# A nanobody against the flagellar assembly factor FliW

The target was flagellar assembly factor FliW from Chromatiaceae.

Target sequence: MADEERIAAEAPEELTFPNGIPGFEDHTQYRLTYSDIEAGRVYRLQSCTSPDAIFTLVEPTLYSLNYELQLTDEEEALLQAEHPEQILVLLIVWKPETPSPDNPGLHANITGPILINAEKGLGLQKVIDNPKLALNISA

Starting nanobody, numbered sequentially rather than by an antibody scheme: QLQLVESGGGLVQAGGSLRLSCTASGSVVTMGWFRQGPGKEREFVAYIWVSDGSAYYADSVKGRFTISRDNAKNTLYLQMNSLKSEDTAVYYCAAIDAYDFFDYVWGKGTRVTVSS

The two are predicted to dock like this:
Amino acid sequence: MADEERIAAEAPEELTFPNGIPGFEDHTQYRLTYSDIEAGRVYRLQSCTSPDAIFTLVEPTLYSLNYELQLTDEEEALLQAEHPEQILVLLIVWKPETPSPDNPGLHANITGPILINAEKGLGLQKVIDNPKLALNISA
Amino acid sequence: QLQLVESGGGLVQAGGSLRLSCTASGSVVTMGWFRQGPGKEREFVAYIWVSDGSAYYADSVKGRFTISRDNAKNTLYLQMNSLKSEDTAVYYCAAIDAYDFFDYVWGKGTRVTVSS
Repeated sequence: MADEERIAAEAPEELTFPNGIPGFEDHTQYRLTYSDIEAGRVYRLQSCTSPDAIFTLVEPTLYSLNYELQLTDEEEALLQAEHPEQILVLLIVWKPETPSPDNPGLHANITGPILINAEKGLGLQKVIDNPKLALNISA
Repeated sequence: QLQLVESGGGLVQAGGSLRLSCTASGSVVTMGWFRQGPGKEREFVAYIWVSDGSAYYADSVKGRFTISRDNAKNTLYLQMNSLKSEDTAVYYCAAIDAYDFFDYVWGKGTRVTVSS
């Protein structure tokens, strides 16, 4: 792998979260950027109007997780979803206070994935009440 | 590692102006200014997106402060006009590194003191 093949996206994707994100409901306008690193693609979701509302996101495959989500009618309407393939699923990650032995040493919110329709510029956070609905783990 | 170097702080009379500068040593996604007054938590002041120059301001400084950036010099500016005593704080430059995705990188801060 070439050492300097890191291509940062300089043009952020503009997203609207019509209901915001839980805990940050008054922040509806976000920009999404990403960079490719050796471990995979890392995203940053940052509020346009308040940089304190910022989230680091990764694809679930970094944790060998594959989501099979069933959206409610309201969620489909909020995302303007026509097909499941339109929806990018990302996990919020953070560095723990006390590092664990887990690679890459990050915690992930696996019950609250961020769902994005990039074609429509829309997003929401889905809260998964019953994990049986959503998760496949692959090796 | 990305480093941020601020300058331009000082003592100024109320109603006066100051211009802060911050130079980044590497590629950044956003740059901005935060401030921390005596006995207060750090608060957002203004920030700018490097890609298109879009700028955002805290309500308390709208109309008085202007953020800007010289892309060729990788330098962020904060023009502070109509300064008030409540603007007294240590002002920190902060940036989102294009290659480190978890935390803001912070400068050392530059002190602004507004006297009456």

All structures and binding outcomes described here were predicted by computation, and none was measured in an assay.

## The binder's CDR3 loop

The first step, Y99→N in the binder, improved predicted binding and was carried forward. The starting nanobody had no reliable placement on FliW, whereas the variant could be placed. N99 made no consistent contact with the target, so its own contacts did not explain the gain.

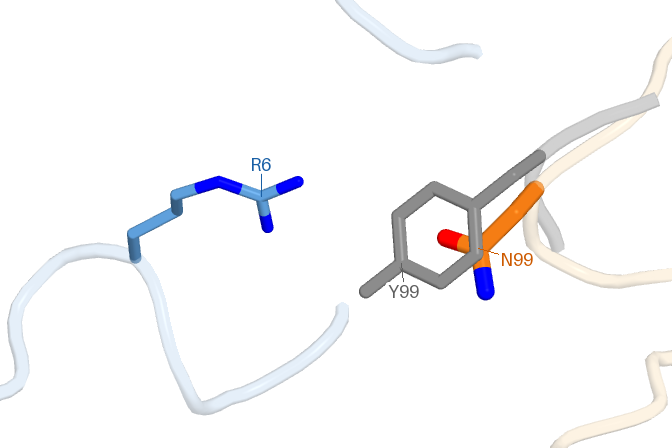
Y99→N with target R6, showing the old side chain in gray, the new one in orange and the target in blue. Each close-up shows one of several predicted models, with close polar atoms joined by dashes; the description keeps to bonds found in a majority of the models.

D100→T/F102→L made the modelled interaction much weaker and was discarded. Binder D100 had formed a backbone hydrogen bond to target R44, and F102 had rested against target T56, V93, K95 and L106. The variant could not be placed with confidence. Leucine may have covered that largely nonpolar patch less well than a ring, but the replacements were not tested separately.

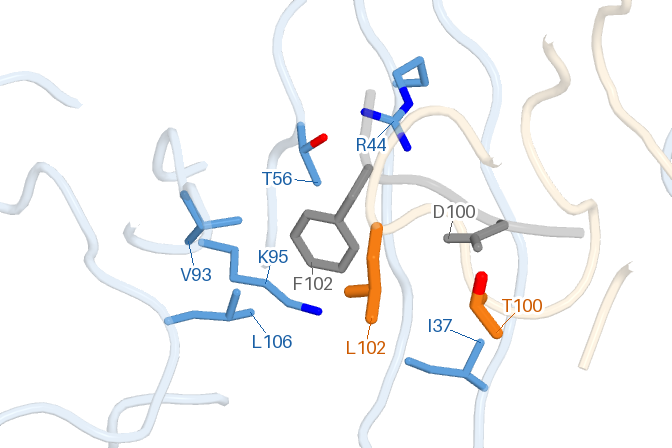
D100→T/F102→L with target I37, R44, T56, V93, K95 and L106.

F101→P reduced predicted binding and was dropped. Binder F101 had lain against target Y34, S35, V42 and R44, with a backbone hydrogen bond to T56. Proline lacks an amide hydrogen and restricts the backbone, either of which could explain why the binding mode became uncertain.

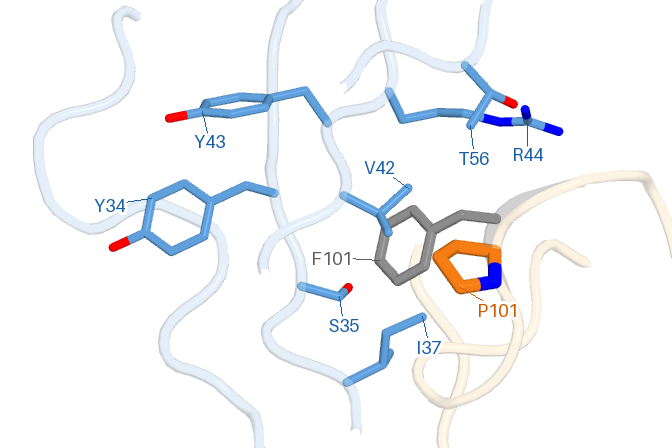
F101→P with target Y34, S35, V42, R44 and T56.

With F101→Q/Y104→I, the nanobody was far less likely to bind, by the model, and neither replacement was kept. Besides the ring at 101, this step removed a tyrosine that had hydrogen-bonded to target Q46 and leaned on P51. No dependable pose remained, perhaps because both aromatic surfaces went at once.

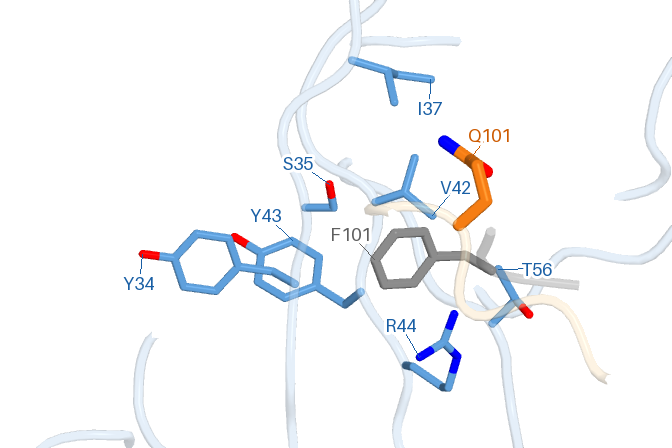
F101→Q, overlaid on the earlier design's pose, with target Y34, S35, V42, R44 and T56.

## Around target R31, R44 and P51

S54→Y left predicted binding about the same, and serine stayed. Binder S54 had only grazed target R31, whereas tyrosine packed against it. Aromatic rings often pair well with arginine, but here the added contact brought no evident benefit.

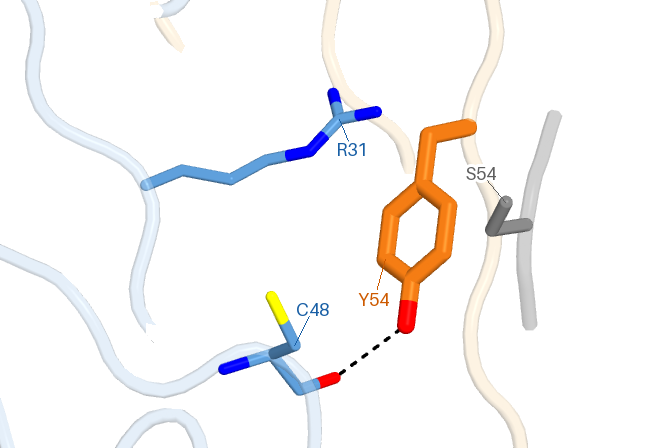
S54→Y with target R31 and C48.

A98→D/D103→G strengthened the modelled interaction and gave the new best design so far. Binder A98 had brushed target S35, and D98 lightly touched R44 as well. Position 103 had no lasting contact before or after, while binder F101 gained packing against target I37. A negative charge near the arginine or a more flexible loop may have helped, though neither replacement could be credited alone.

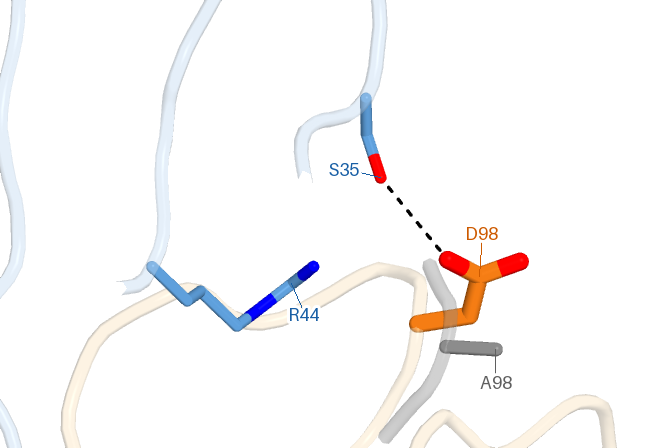
A98→D with target S35 and R44.

After F102→N/Y104→V, predicted binding fell sharply, and the pair was set aside. Binder F102 had been nestled against target T56, V93, W94, K95 and L106, while Y104 had engaged target Q46 and P51. The model found no convincing arrangement for the variant, plausibly because a small amide and a short branched side chain could not span those surfaces.

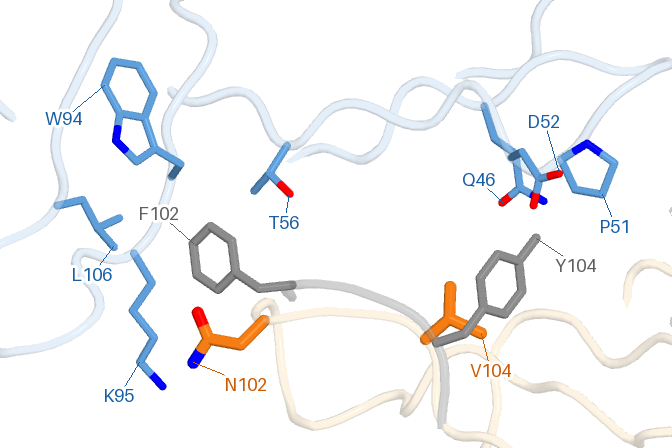
F102→N/Y104→V, overlaid on the earlier design's pose, with target Q46, P51, T56, W94, K95 and L106.

The binder replacement D52→I greatly weakened the modelled interaction and was rejected. The aspartate had formed a salt bridge with target R31, despite lying near the like charge of target E13. With isoleucine the complex was no longer well defined, suggesting that the salt bridge was worth more than any relief from repulsion.

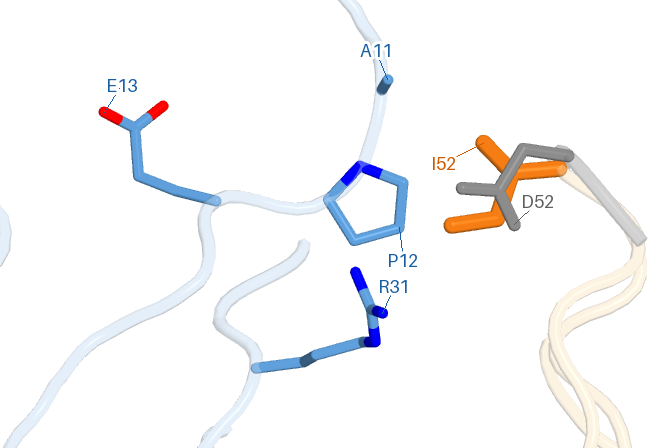
Binder D52→I with target A11, P12, E13 and R31.

F101→I/Y104→N lowered predicted binding and was not retained. Binder I101 kept the backbone hydrogen bond to target T56 and the packing against V42, but lost the ring's contacts with S35, I37 and R44. Binder N104 held on to neither target Q46 nor P51. New packing of binder F34 against target D52 apparently did not make up for these losses.

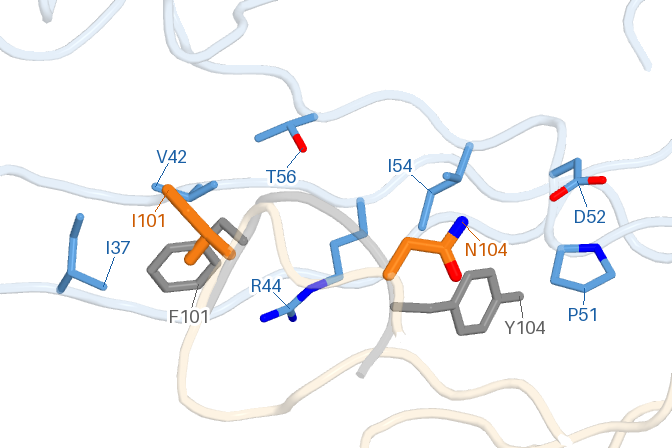
F101→I/Y104→N with target I37, V42, R44, P51, D52 and T56.

Y104→R made little difference to predicted binding, so the best design so far stood. Arginine exchanged the tyrosine's contacts for a hydrogen bond to the backbone of target P51 and a salt bridge with target D52. Binder T30 gained a hydrogen bond to target Q46, and binder Y47 met target T49 and S50, while F101 lost touch with target I37. The gains and losses seemed to cancel.

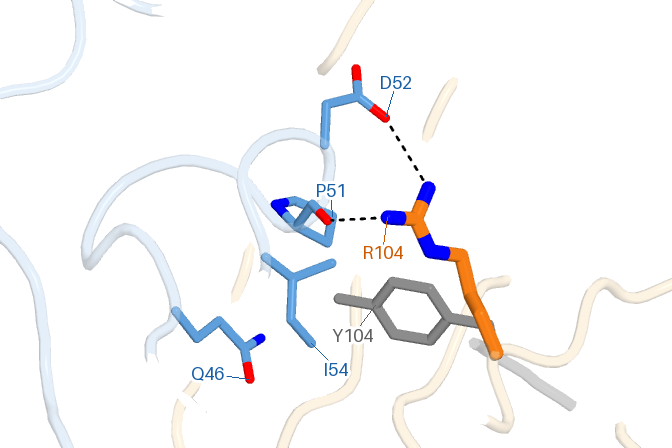
Y104→R with target Q46, P51, D52 and I54.

With F101→D, the modelled interaction was essentially unchanged, and phenylalanine remained. Aspartate gave up packing against target S35 and I37, but preserved the V42 contact and the backbone bond to T56, and formed a salt bridge with R44. Elsewhere, binder F34 met target D52, binder Y56 hydrogen-bonded to target E14, and binder D100 made a backbone bond to target R44. Charge pairing could apparently stand in for a ring here.

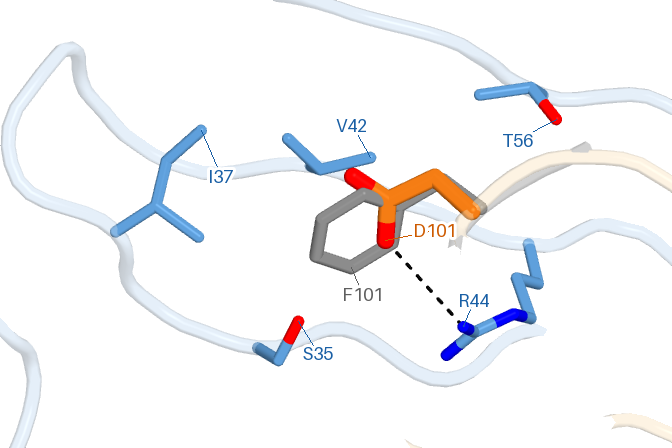
F101→D with target S35, I37, V42, R44 and T56.

## The strand surface around target T33, Q46 and I54

V29→A left the nanobody less likely to bind, by the model, and was discarded. Binder V29 had lightly touched target T33 and R44, and alanine reached only R44. So small a change in contacts did not clearly account for the result.

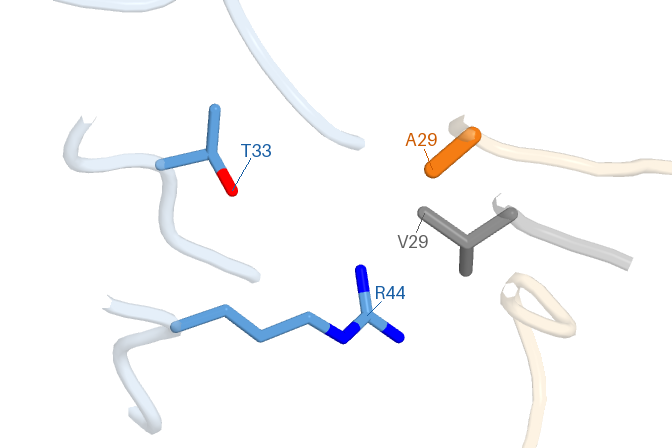
V29→A with target T33 and R44.

W49→Y/S51→D weakened the modelled interaction and was dropped. Binder W49 had lain against target R31 and Q46; tyrosine packed against R31 and T33 and hydrogen-bonded to Q46. Binder S51 had skimmed target E13, whereas D51 had no regular partner. Binder V29, Y56 and D100 also gained contacts, so the interface offered no simple explanation. The smaller ring, or an acid near target E13, may have carried a cost.

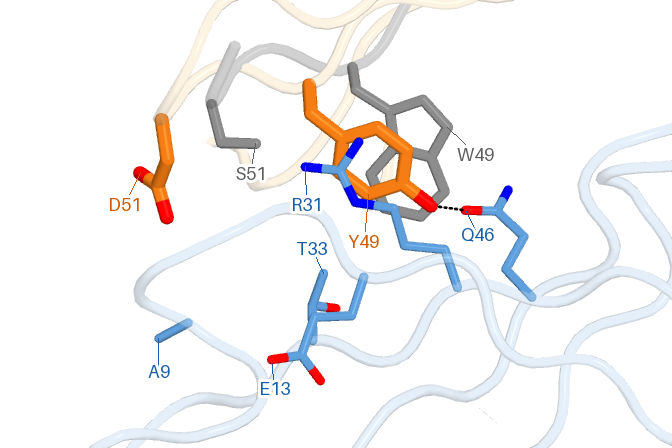
W49→Y/S51→D with target E13, R31, T33 and Q46.

S54→R/I96→T improved predicted binding, and both replacements were carried forward. Binder S54, by then hydrogen-bonded to target R31, gave way to an arginine that formed a salt bridge with target E14, although close to the positive charge of R31. Binder I96 had packed against target I54, but threonine only brushed I54 and Q46. Binder D100 gained a backbone bond to target R44. The salt bridge was a plausible source of the improvement, but it was not tested alone.

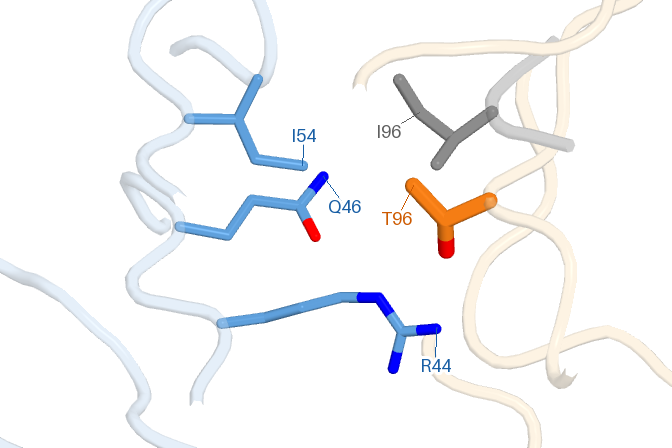
I96→T with target R44, Q46 and I54.

Y47→F/F102→E made binding much less likely, by the model, and was rejected. Binder Y47 had hydrogen-bonded to the backbone of target S47 and C48 and rested against C48 and P51. The step removed its hydroxyl and also put a charge where F102 had met the target patch around V93, W94 and L106. Either change could have been why no reliable pose emerged.

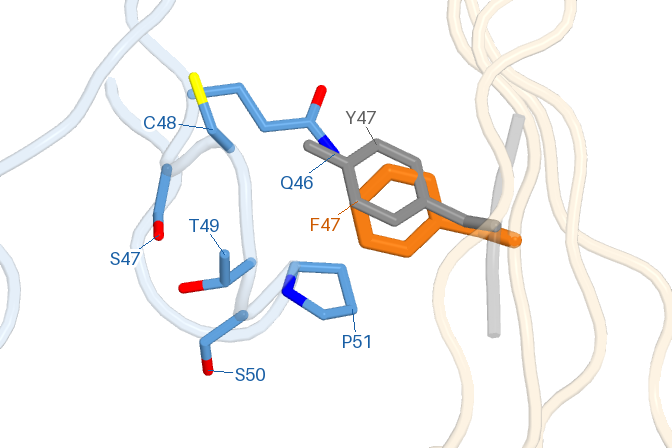
Y47→F with target Q46, S47, C48, T49, S50 and P51.

With T96→L, the modelled interaction grew stronger, and leucine joined the best design so far. Where threonine had made only glancing contacts, leucine packed against target R44 and I54, suggesting that a longer nonpolar side chain filled the space better. Binder T30 gained packing against target Q46, and target D52 acquired a salt bridge from binder R42 and packing from Y104. In exchange, binder Y47 and Y104 lost their hydrogen bonds to target C48 and Q46, respectively, and F101 stopped packing against target R44.

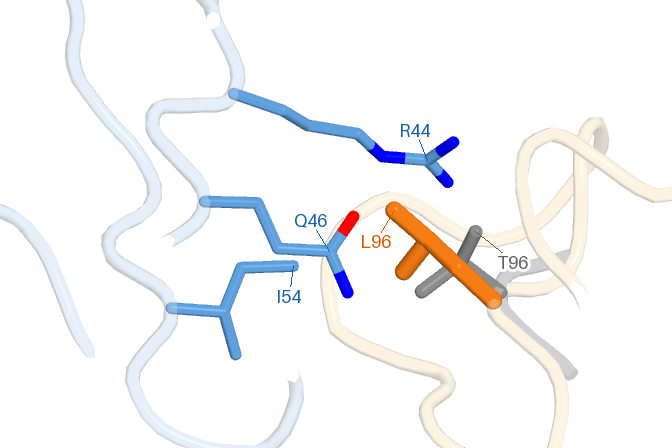
T96→L with target R44, Q46 and I54.

## The target loop at P51 and D52

Y104→F raised predicted binding and was kept. The binder's tyrosine had by then been packing only against target D52, whereas phenylalanine lay across P51, D52 and I54. Removing the hydroxyl probably let the ring settle on this partly nonpolar surface. Binder F44 also reached target S50 and F101 made a backbone hydrogen bond to target R44, although binder R42 lost its salt bridge.

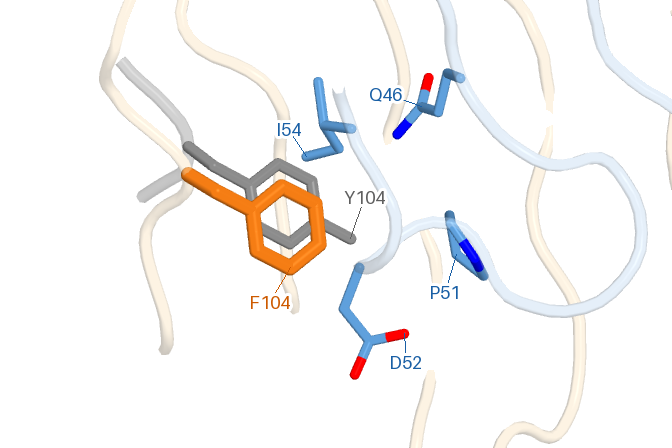
Y104→F with target Q46, P51, D52 and I54.

S51→D/F104→Y reduced predicted binding greatly and was not adopted. Binder S51 had grazed target P12, and D51 formed a salt bridge with target R31. Tyrosine kept the packing against target P51 and I54, gave up D52, and hydrogen-bonded to Q46 and the P51 backbone. Binder Y47 regained its bond to target C48, but binder T30 and F34 lost their hold on target Q46 and D52, respectively. Undoing the previous step probably explained part of the decline, and the aspartate may have added to it.

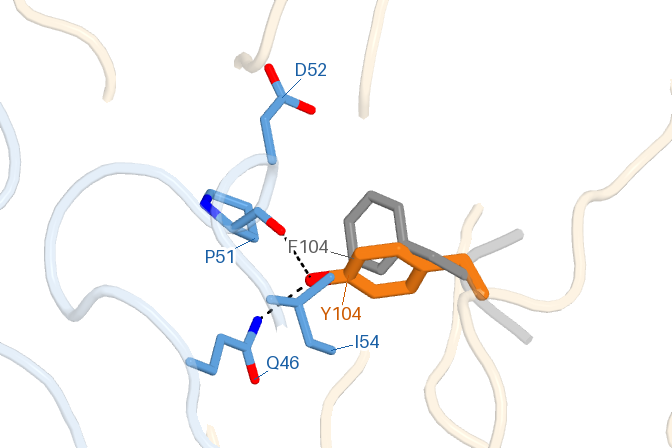
F104→Y with target Q46, P51, D52 and I54.

## The whole interface

The best design overall carried Y99→N, A98→D/D103→G, S54→R, I96→L (by way of threonine) and Y104→F. Its predicted binding was far stronger than that of the starting nanobody, and its interface was modelled with confidence.

Final sequence: QLQLVESGGGLVQAGGSLRLSCTASGSVVTMGWFRQGPGKEREFVAYIWVSDGRAYYADSVKGRFTISRDNAKNTLYLQMNSLKSEDTAVYYCAALDDNDFFGFVWGKGTRVTVSS

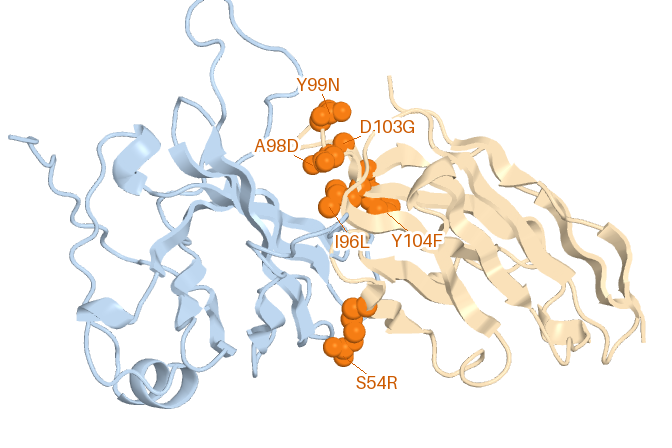
The final complex, with the target in pale blue, the binder in pale orange and side chains that differ from the start as orange spheres.

Against FliW, the predictions favored nonpolar side chains at key CDR3 positions: leucine at 96 against target R44 and I54, phenylalanine at 104 across target P51, D52 and I54, and phenylalanine at 102 on the target patch around V93, W94 and L106. Every variant lacking F102 fared far worse in the model, although each carried a second replacement. Binder position 101 accepted either phenylalanine or an aspartate paired with target R44, both of which kept the backbone bond to target T56.

In CDR2, the predictions favored complementary charges, with binder D52 facing target R31 and, less certainly, binder R54 facing target E14. They argued against proline at binder position 101, isoleucine at 52 and alanine at 29. On the evidence of paired replacements only, they also discouraged aspartate at 51, small side chains at 104, and giving up binder Y47 or W49.